# Nanobody design against Armadillo repeat-containing protein 7

The target is Armadillo repeat-containing protein 7 from Brachionus, possibly a single domain of it.

Target sequence: MFSTPGSLSKRTGKADLNRYAYLKELVQEYKSTNVSIEKKEQVLANLGNFAYDPINYEYFRRLNILDIFMENLLLFQENKNLNLKILHFSIAAICNLCLDPKNRDYLIKNNLANLIPNCLSIQPINENVEIVLNVLTIIVFLTENIEEGSNESVEETKCQILNFKNDRVNFKSLIYELSHSANKRISNLAFLILKNLNLT

Starting nanobody, numbered sequentially along the chain: QVQLQESGGGLVQAGGSLRLSCAVSGITDDSAVLYWYRQAPGKQRELVAIIIDGIPPKYADSAKGRFTISRDNTKNTVYLQMDNLKPEDTAVYYCNAYYNGQRYWGQGTQVTVSS

This is the structural model for those sequences.
């Protein structure tokens, strides 16, 4: 049973302390042995709800919660049969977190950003529009900061997004295809990414 | 032709509220990426909020639950509701759209928050 932030606040008298402790309990529950898929879904959905509020981002960094979401993207890359609810919750949470430059910097510094474009291999795209929009939005957030970084930082970000180091994913081909999507929200975001990366 | 015009800026005392409006013309569907930026004197322009139809709006840390971006498609208007304003919110606020391969900026509206 999960405690709510309000429940913890009433018992301890401080909202910030209660929220950190609550998020820590969620992380411990998620990482516990023998946790069911349904429980993992519930915890991820709950953590994702806190990702909408930037006041929680320092707590998320202290608890390494972004790593939880990124590990699910890695599992998706390794096993296409992963529960799509887990993938969707993780991507949506990452999208919320990536508006914060500290969270973007974390992904780049730890060489994790390449897991984001790999999620565009999801098929069929027209049945996964929300996931695709969130993935493209994360890439927009990551590529719009290229203009403000150093030359080395800009090249590392580009390499991670385009997978130049690995050649495992033809990201340029996927993005060009998406830029011609009948879904105008997808095509507009994909073309913005192409412009941000100077690939137009 | 896409055009953006901000309004609703002004002088307000700390703790007060303002609602900024961005009248959008030339965008005929829901595909645009719509932004609010701000630029304080001597500072770099910074993102405040972004709205993309189909996913929840996103906010920079500086907006910290005090600002709300919204879109009214019947009026072709993007809003930024700013509550509990602080002197550090003093800046020129810009509306921005990315649409059909082009980025468009408004002229900006000044917000000044006095102590």
């Amino acid at each position: 049973m999960f405690s709510t932030p309000g429940s913890l606040s009433k018992r301890t008298g401080k909202a910030d302390l209660n929220r950190y402790a609550y998020l820590k309990e969620l992380v411990q529950e998620y990482k516990s042995t023998n946790v069911s898929i349904e429980k993992k879904e519930q915890v991820l959905a709950n953590l994702g709800n806190f990702a909408y509020d930037p006041i929680n981002y320092e707590y998320f960094r202290r608890l390494n919660i972004l790593d939880i979401f990124m590990e699910n993207l890695l599992l998706f890359q390794e096993n296409k049969n992963l529960n799509l609810k887990i993938l969707h919750f993780s991507i949506a949470a990452i999208c919320n977190l990536c508006l914060d430059p500290k969270n973007r910097d974390y992904l780049i510094k730890n060489n994790l950003a390449n897991l984001i474009p790999n999620c565009l291999s999801i098929q069929p795209i027209n049945e996964n529009v929300e996931i695709v929009l969130n993935v493209l939005t994360i890439i927009v957030f990551l590529t719009e900061n290229i203009e403000e970084g150093s030359n080395e930082s800009v090249e590392e970000t580009k390499c991670q997004i385009l997978n130049f180091k690995n050649d495992r994913v033809n990201f340029k081909s996927l993005i060009y295809e998406l830029s011609h999507s009948a879904n105008k929200r997808i095509s507009n975001l994909a073309f913005l990414i192409l412009k941000n990366l100077n690939l137009t | 032709q896409v055009q953006l015009q901000e309004s609703g800026g002004g002088l307000v005392q700390a703790g007060g509220s303002l609602r900024l409006s961005c009248a959008v013309s030339g965008i005929t569907d829901d595909s645009a990426v719509l932004y609010w930026y701000r630029q304080a004197p001597g500072k770099q322009r910074e993102l405040v909020a972004i709205i993309i139809d189909g996913i929840p709006p996103k906010y920079a840390d500086s907006a910290k639950g005090r600002f709300t971006i919204s879109r009214d498609n019947t009026k072709n208007t993007v809003y930024l509701q700013m509550d509990n304003l602080k002197p550090e919110d003093t800046a020129v606020y810009y509306c921005n759209a990315y649409y059909n391969g082009q980025r468009y900026w408004g002229q900006g509206t000044q917000v000044t928050v006095s102590s």

All structures here are computed, and the binding outcomes are judged from those models rather than measured.

## Y99→L and R103→Y

Each step modifies the template, the best design so far, which at first is the starting nanobody. Both substitutions here fall in CDR3, where Y99 only grazes target N188 and R103 forms a salt bridge with target E144.

Against the target, this form is predicted to perform worse than the template. It finds no reliable binding position and is dropped. Tyrosine cannot replace arginine's positive charge, which may matter, but the two substitutions are not tested separately.

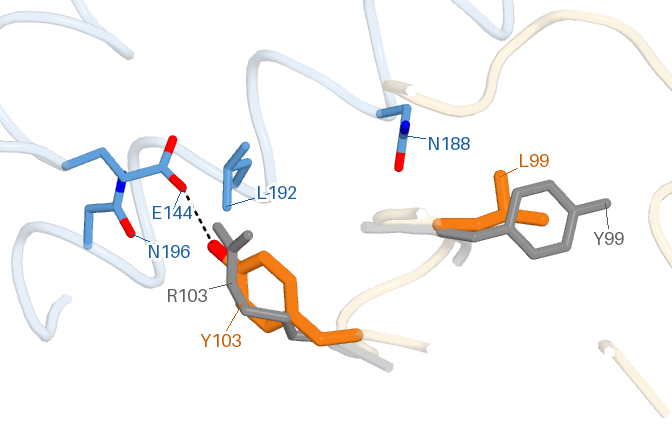
R103→Y and Y99→L near target E144, N188, L192 and N196, with old side chains in gray, new ones in orange and target residues in blue. Dashes in these pictures mark polar contacts in a single prediction; the discussion ignores those that don't recur across predictions.

## Y98→L and G101→S

In CDR3, Y98 lies against target N188, L192 and K195, and its backbone hydrogen-bonds to N188. The backbone of G101 hydrogen-bonds to target K195.

This variant is predicted to be a far weaker binder than the template. The model cannot place it with confidence, and it is discarded. Leucine lacks the broad face of an aromatic ring, and serine restricts backbone shapes that glycine allows. Either could be responsible.

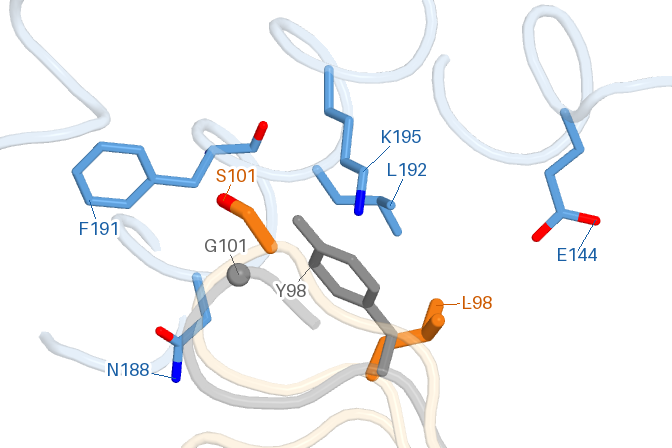
Y98→L and G101→S with target E144, N188, F191, L192 and K195.

## S31→V and Q102→V

S31 in CDR1 sits against target K184 and R185 and makes a backbone hydrogen bond to N188. Q102 in CDR3 has no consistent contact with the target.

The computed effect on binding is strongly unfavorable. No dependable complex emerges, and the template stands. A branched, nonpolar valine may fit poorly among the polar groups around position 31, though an effect of Q102→V on the loop cannot be excluded.

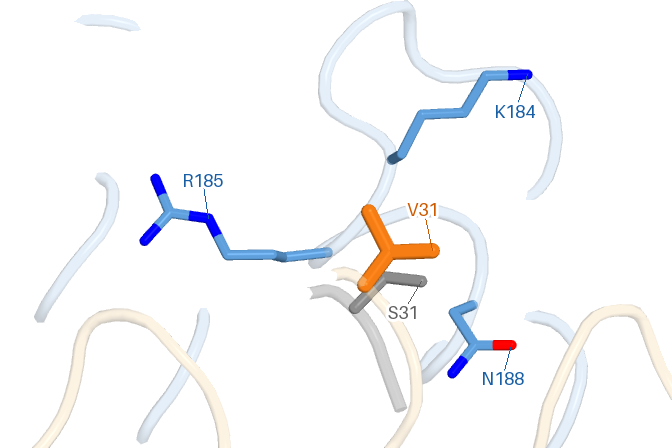
S31→V beside target K184, R185 and N188.

## Y98→I

This step changes only binder Y98, the aromatic residue resting on target N188, L192 and K195.

The Y98→I form is expected to perform worse than the template. Its placement on the target is uncertain, and it is not kept. Isoleucine is hydrophobic too, so the result suggests that this helical surface needs something more, probably the reach and flat shape of a ring.

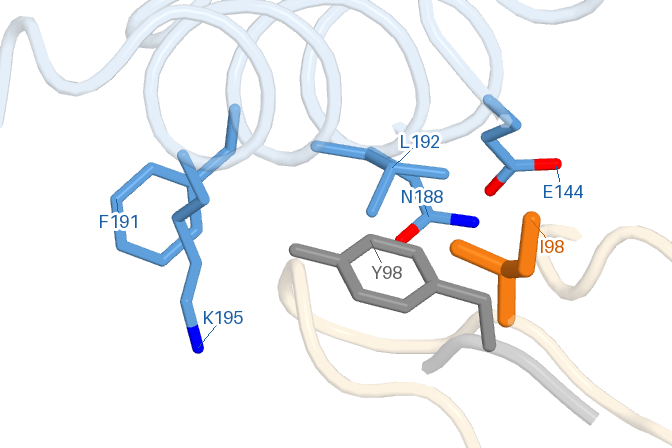
Y98→I with target E144, N188, F191, L192 and K195.

## V33→I

V33 in CDR1 makes a hydrophobic contact with target L189.

The V33→I variant is a stronger predicted binder and becomes the template. I33 keeps the same partner, while binder Q44 gains a hydrogen bond to target E148 elsewhere. Isoleucine retains valine's branching and adds one carbon, which plausibly fills the space beside L189 more snugly.

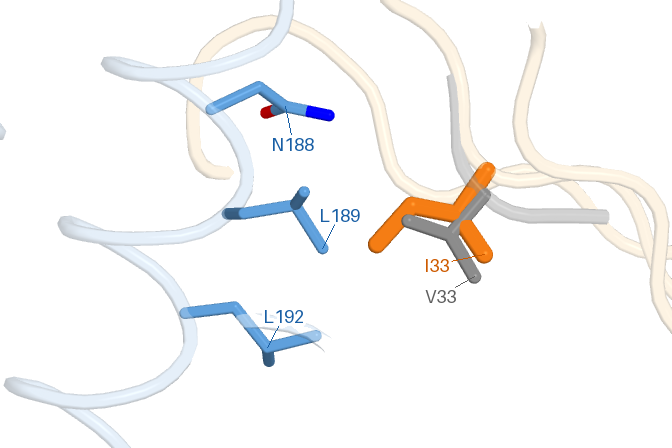
V33→I among target N188, L189 and L192.

## I55→L and K58→L

In CDR2, I55 touches target T137. K58 hydrogen-bonds to target N96 and lies along L99 and F141.

The modelled effect of the pair is strongly unfavorable. The nanobody has no convincing position on the target, so the template is unchanged. One substitution moves a branch point and the other removes a charged hydrogen-bond donor; this step alone cannot apportion the loss.

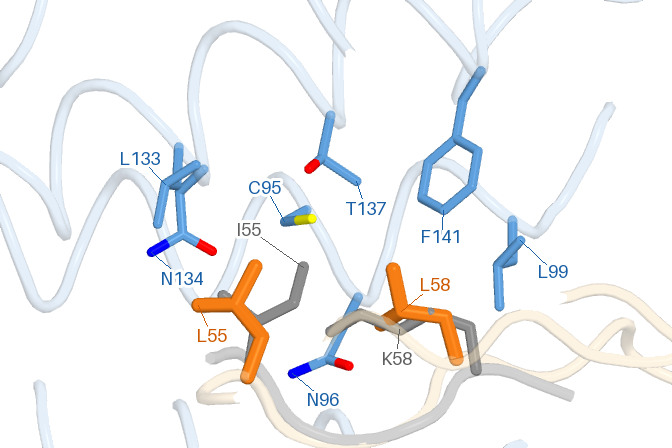
K58→L and I55→L with target C95, N96, L99, L133, N134, T137 and F141.

## I52→L and Y98→F

Binder I52, in CDR2, contacts target T137 and L189. Binder Y98 still covers target N188, L192 and K195.

This form is predicted to outperform the template and replaces it. L52 keeps only the L189 contact. F98 retains the tyrosine's partners and backbone hydrogen bond and adds target F191. The hydrogen bonds from binder Y35 to target E144 and from binder Q44 to target E148 disappear.

The hydroxyl at position 98 appears dispensable, and a plain ring may suit the nonpolar F191 and L192. The gain nevertheless belongs to the pair.

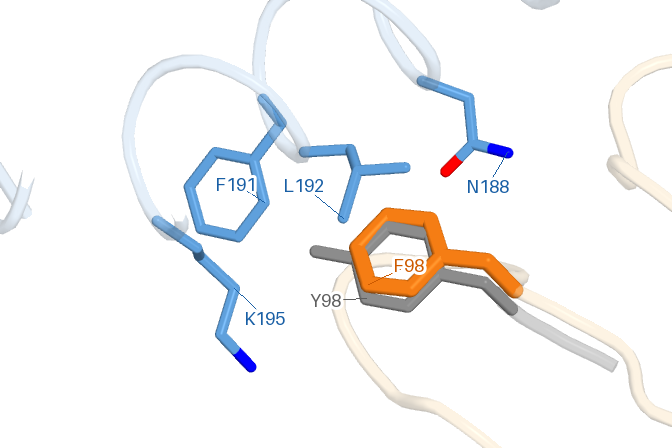
Y98→F against target N188, F191, L192 and K195.

## D53→E and K58→L

D53 in CDR2 holds target R185 through a backbone hydrogen bond and a salt bridge. Binder K58 touches target C95 and L99 and hydrogen-bonds to N96.

The variant is computed to be a stronger binder, and both substitutions enter the template. E53 keeps the backbone bond and rests against R185 without the salt bridge. L58 exchanges the hydrogen bond for close contact with target C95, N96 and F141.

Leucine plausibly suits this largely nonpolar patch, although neither substitution is isolated. K58→L can evidently be tolerated, despite its earlier result alongside I55→L.

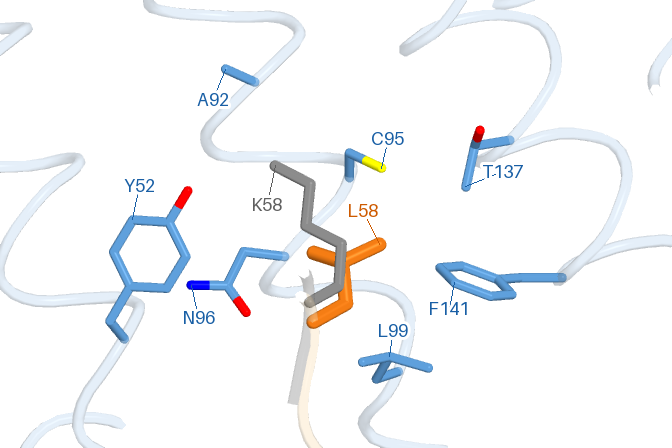
K58→L with target Y52, A92, C95, N96, L99, T137 and F141.

## A32→L and G54→K

Both original residues are small and make only glancing contact: A32 in CDR1 with target N188, and G54 in CDR2 with target E130, L133 and R185.

The predicted effect is strongly unfavorable, and neither substitution is retained. L32 merely brushes N188, and K54 does the same with R185. The nanobody shifts: its Y35 engages target E144, its L52 moves from target L189 to F141, and its I50 leaves F141. Binder D30 loses a salt bridge to R185.

The added bulk earns no firm contact of its own and may distort the loops. Lysine also brings positive charge toward an arginine.

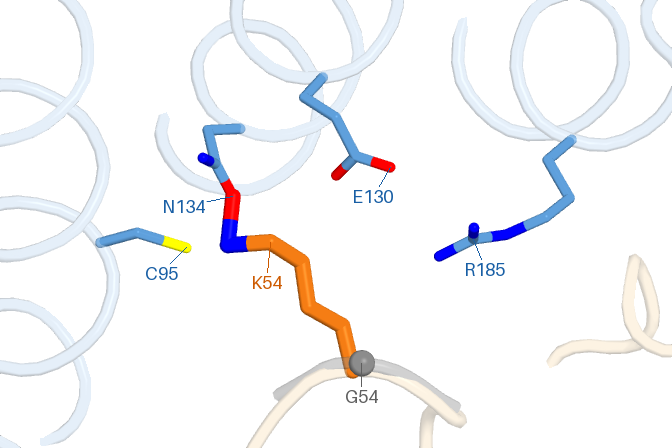
G54→K with target C95, E130, N134 and R185, the old binder laid onto the new pose.

## I55→L

In the current template, binder I55 nestles against target L133, N134 and T137.

The I55→L form is expected to perform worse than the template and is set aside. L55 reaches L133 and N134 but not T137. Binder D30 loses its salt bridge to target R185, and binder L58 loses target C95. Leucine's shape seems a poorer match near T137, which may also have contributed to the earlier loss with K58→L.

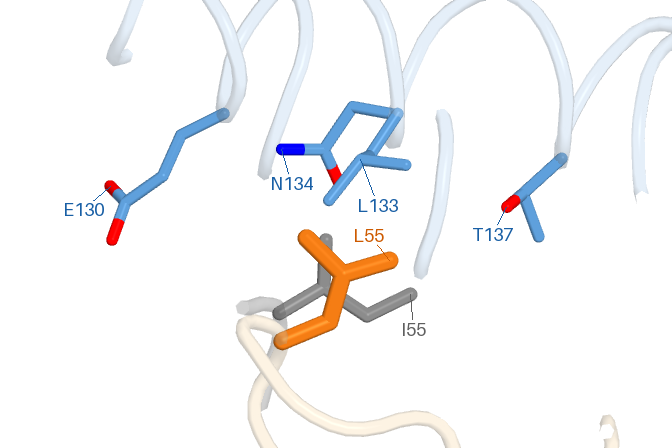
I55→L near target E130, L133, N134 and T137.

## I55→R

Binder I55, with its contacts to target L133, N134 and T137, now gives way to a long, charged side chain.

The I55→R variant is a stronger predicted binder and takes over as the template. R55 lies against N134 and T137 and hydrogen-bonds to both, despite being near the like charge of target R185. A polar residue may suit these two polar partners better than a hydrocarbon does.

The nanobody also shifts, with the same gains and losses at its D30, Y35, I50 and L52 as under A32→L and G54→K. Those changes alone therefore explain neither outcome.

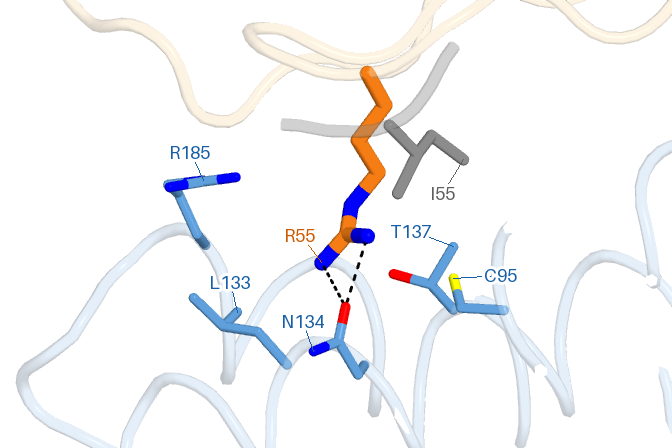
I55→R with target C95, L133, N134, T137 and R185, the old binder laid onto the new pose.

## R55→T

This substitution shortens binder R55, which hydrogen-bonds to target N134 and T137 and sits close to R185.

The computed effect on binding is about neutral, so the template keeps arginine. T55 only skims target C95, T137 and F141, while binder E53 gains contact with R185. Arginine's hydrogen bonds thus appear inessential. Relief of charge repulsion may offset their loss, and both polar residues fare better here than isoleucine or leucine.

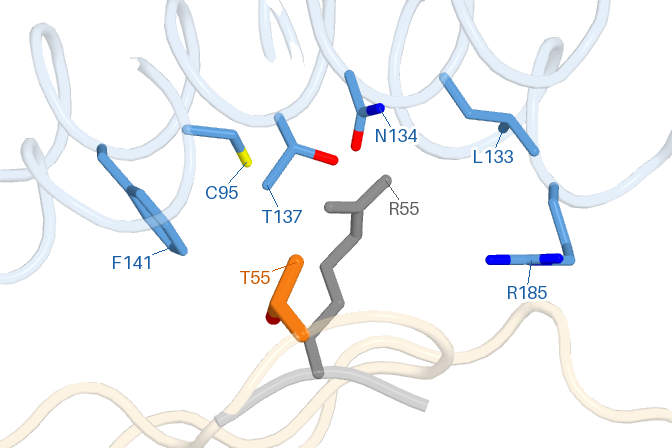
R55→T with target C95, L133, N134, T137, F141 and R185.

## E53→D and Y99→H

Binder E53 makes a backbone hydrogen bond to target R185, and binder Y99 lightly touches target N188.

This form is predicted to perform far worse than the template and is dropped. D53 and H99 preserve those same contacts. Elsewhere, binder S31 and I33 gain contacts with N188, and I33 also meets target L192. Three binder–target interactions go: the D30–R185 contact, the R55–T137 hydrogen bond and the K64–D100 salt bridge.

Contacts at the substituted positions do not explain so large a drop, and either change could be behind it.

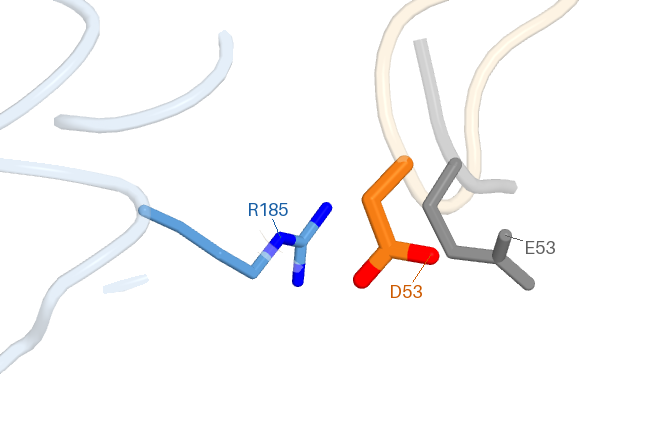
E53→D beside target R185.

## L58→W

Binder L58 now rests on the hydrophobic target pair L99 and F141.

The L58→W variant is expected to be a far weaker binder, and leucine stays. W58 keeps both partners and extends to target N145. Binder R55 trades its hydrogen bond to target T137 for a salt bridge with E130. At the other end, binder D30 loses target R185, while binder S31 and I33 gain contacts. Tryptophan is probably too bulky to fit without disturbing the rest of the interface.

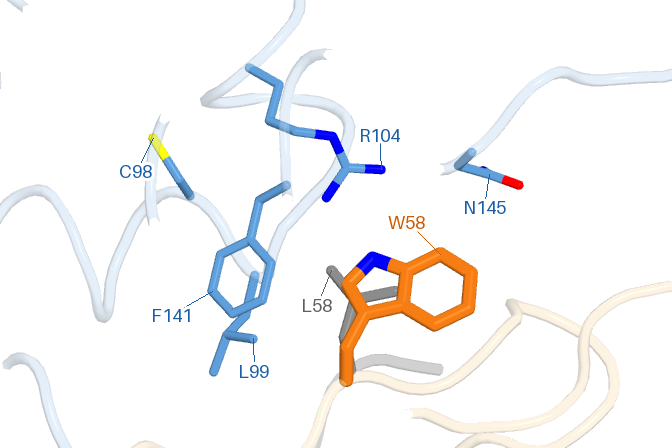
L58→W with target C98, L99, R104, F141 and N145.

## F98→V

Binder F98 spans target N188, F191, L192 and K195, with a backbone hydrogen bond to N188.

The modelled effect of F98→V is strongly unfavorable, and the template stands. V98 touches only F191 and loses the hydrogen bond. Binder I33 and Y35 pick up target N188 and L192 respectively, but the salt bridge from binder K64 to target D100 is among the further losses. Valine seems too small to cover this surface, in line with the results for isoleucine and leucine.

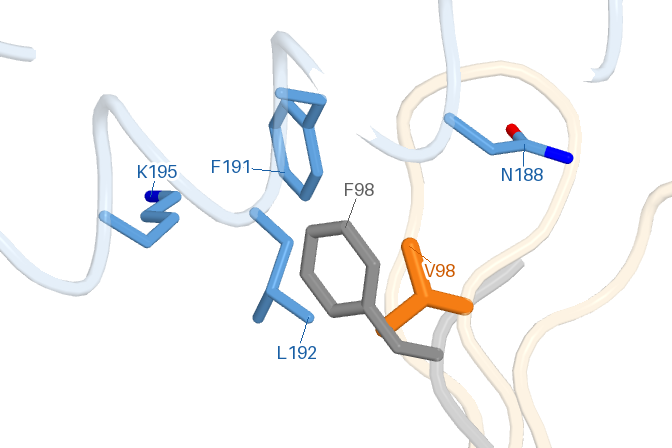
F98→V against target N188, F191, L192 and K195.

## The resulting design

The best design carries V33→I, I52→L, D53→E, I55→R, K58→L and Y98→F. It is predicted to bind far better than the starting nanobody, with a confidently modelled interface.

Final sequence: QVQLQESGGGLVQAGGSLRLSCAVSGITDDSAILYWYRQAPGKQRELVAIILEGRPPLYADSAKGRFTISRDNTKNTVYLQMDNLKPEDTAVYYCNAFYNGQRYWGQGTQVTVSS

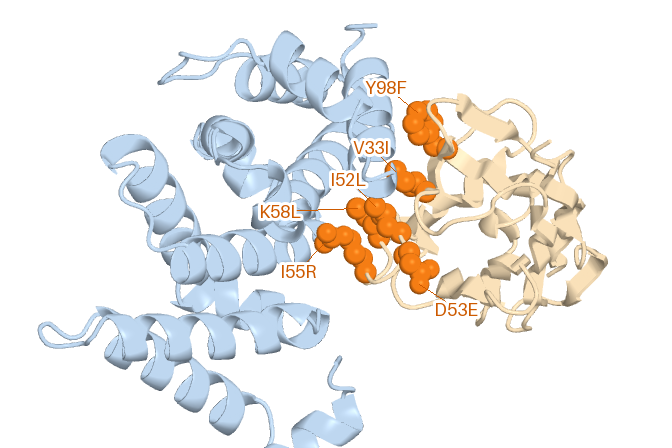
The whole final complex, with the target in pale blue, the binder in pale orange and side chains that differ from the start as orange spheres.

## What the target wants from a binder

The predictions favor an aromatic ring at binder position 98, covering target N188, F191, L192 and K195. Target N188 also anchors backbone hydrogen bonds from binder S31, F98, N100 and G101.

Medium-sized hydrophobic residues suit the nonpolar patches: binder I33 on target L189, binder L52 on target F141, and binder L58 on target L99 and F141. Near target N134 and T137, position 55 does best with a polar residue, arginine and threonine performing about equally. Around these, the favored model pairs binder D29 with target K184, binder D30 and E53 with target R185, binder Y35 with target E144, and binder K64 with target D100. Support for L52, E53 and L58 over the starting residues comes from paired substitutions.

The predictions argue against aliphatic residues at binder position 98, leucine at 55 and tryptophan at 58. More tentatively, since these changes come only in pairs, they favor keeping binder positions 31, 32, 54 and 101 small and leaving Y99 and R103 alone.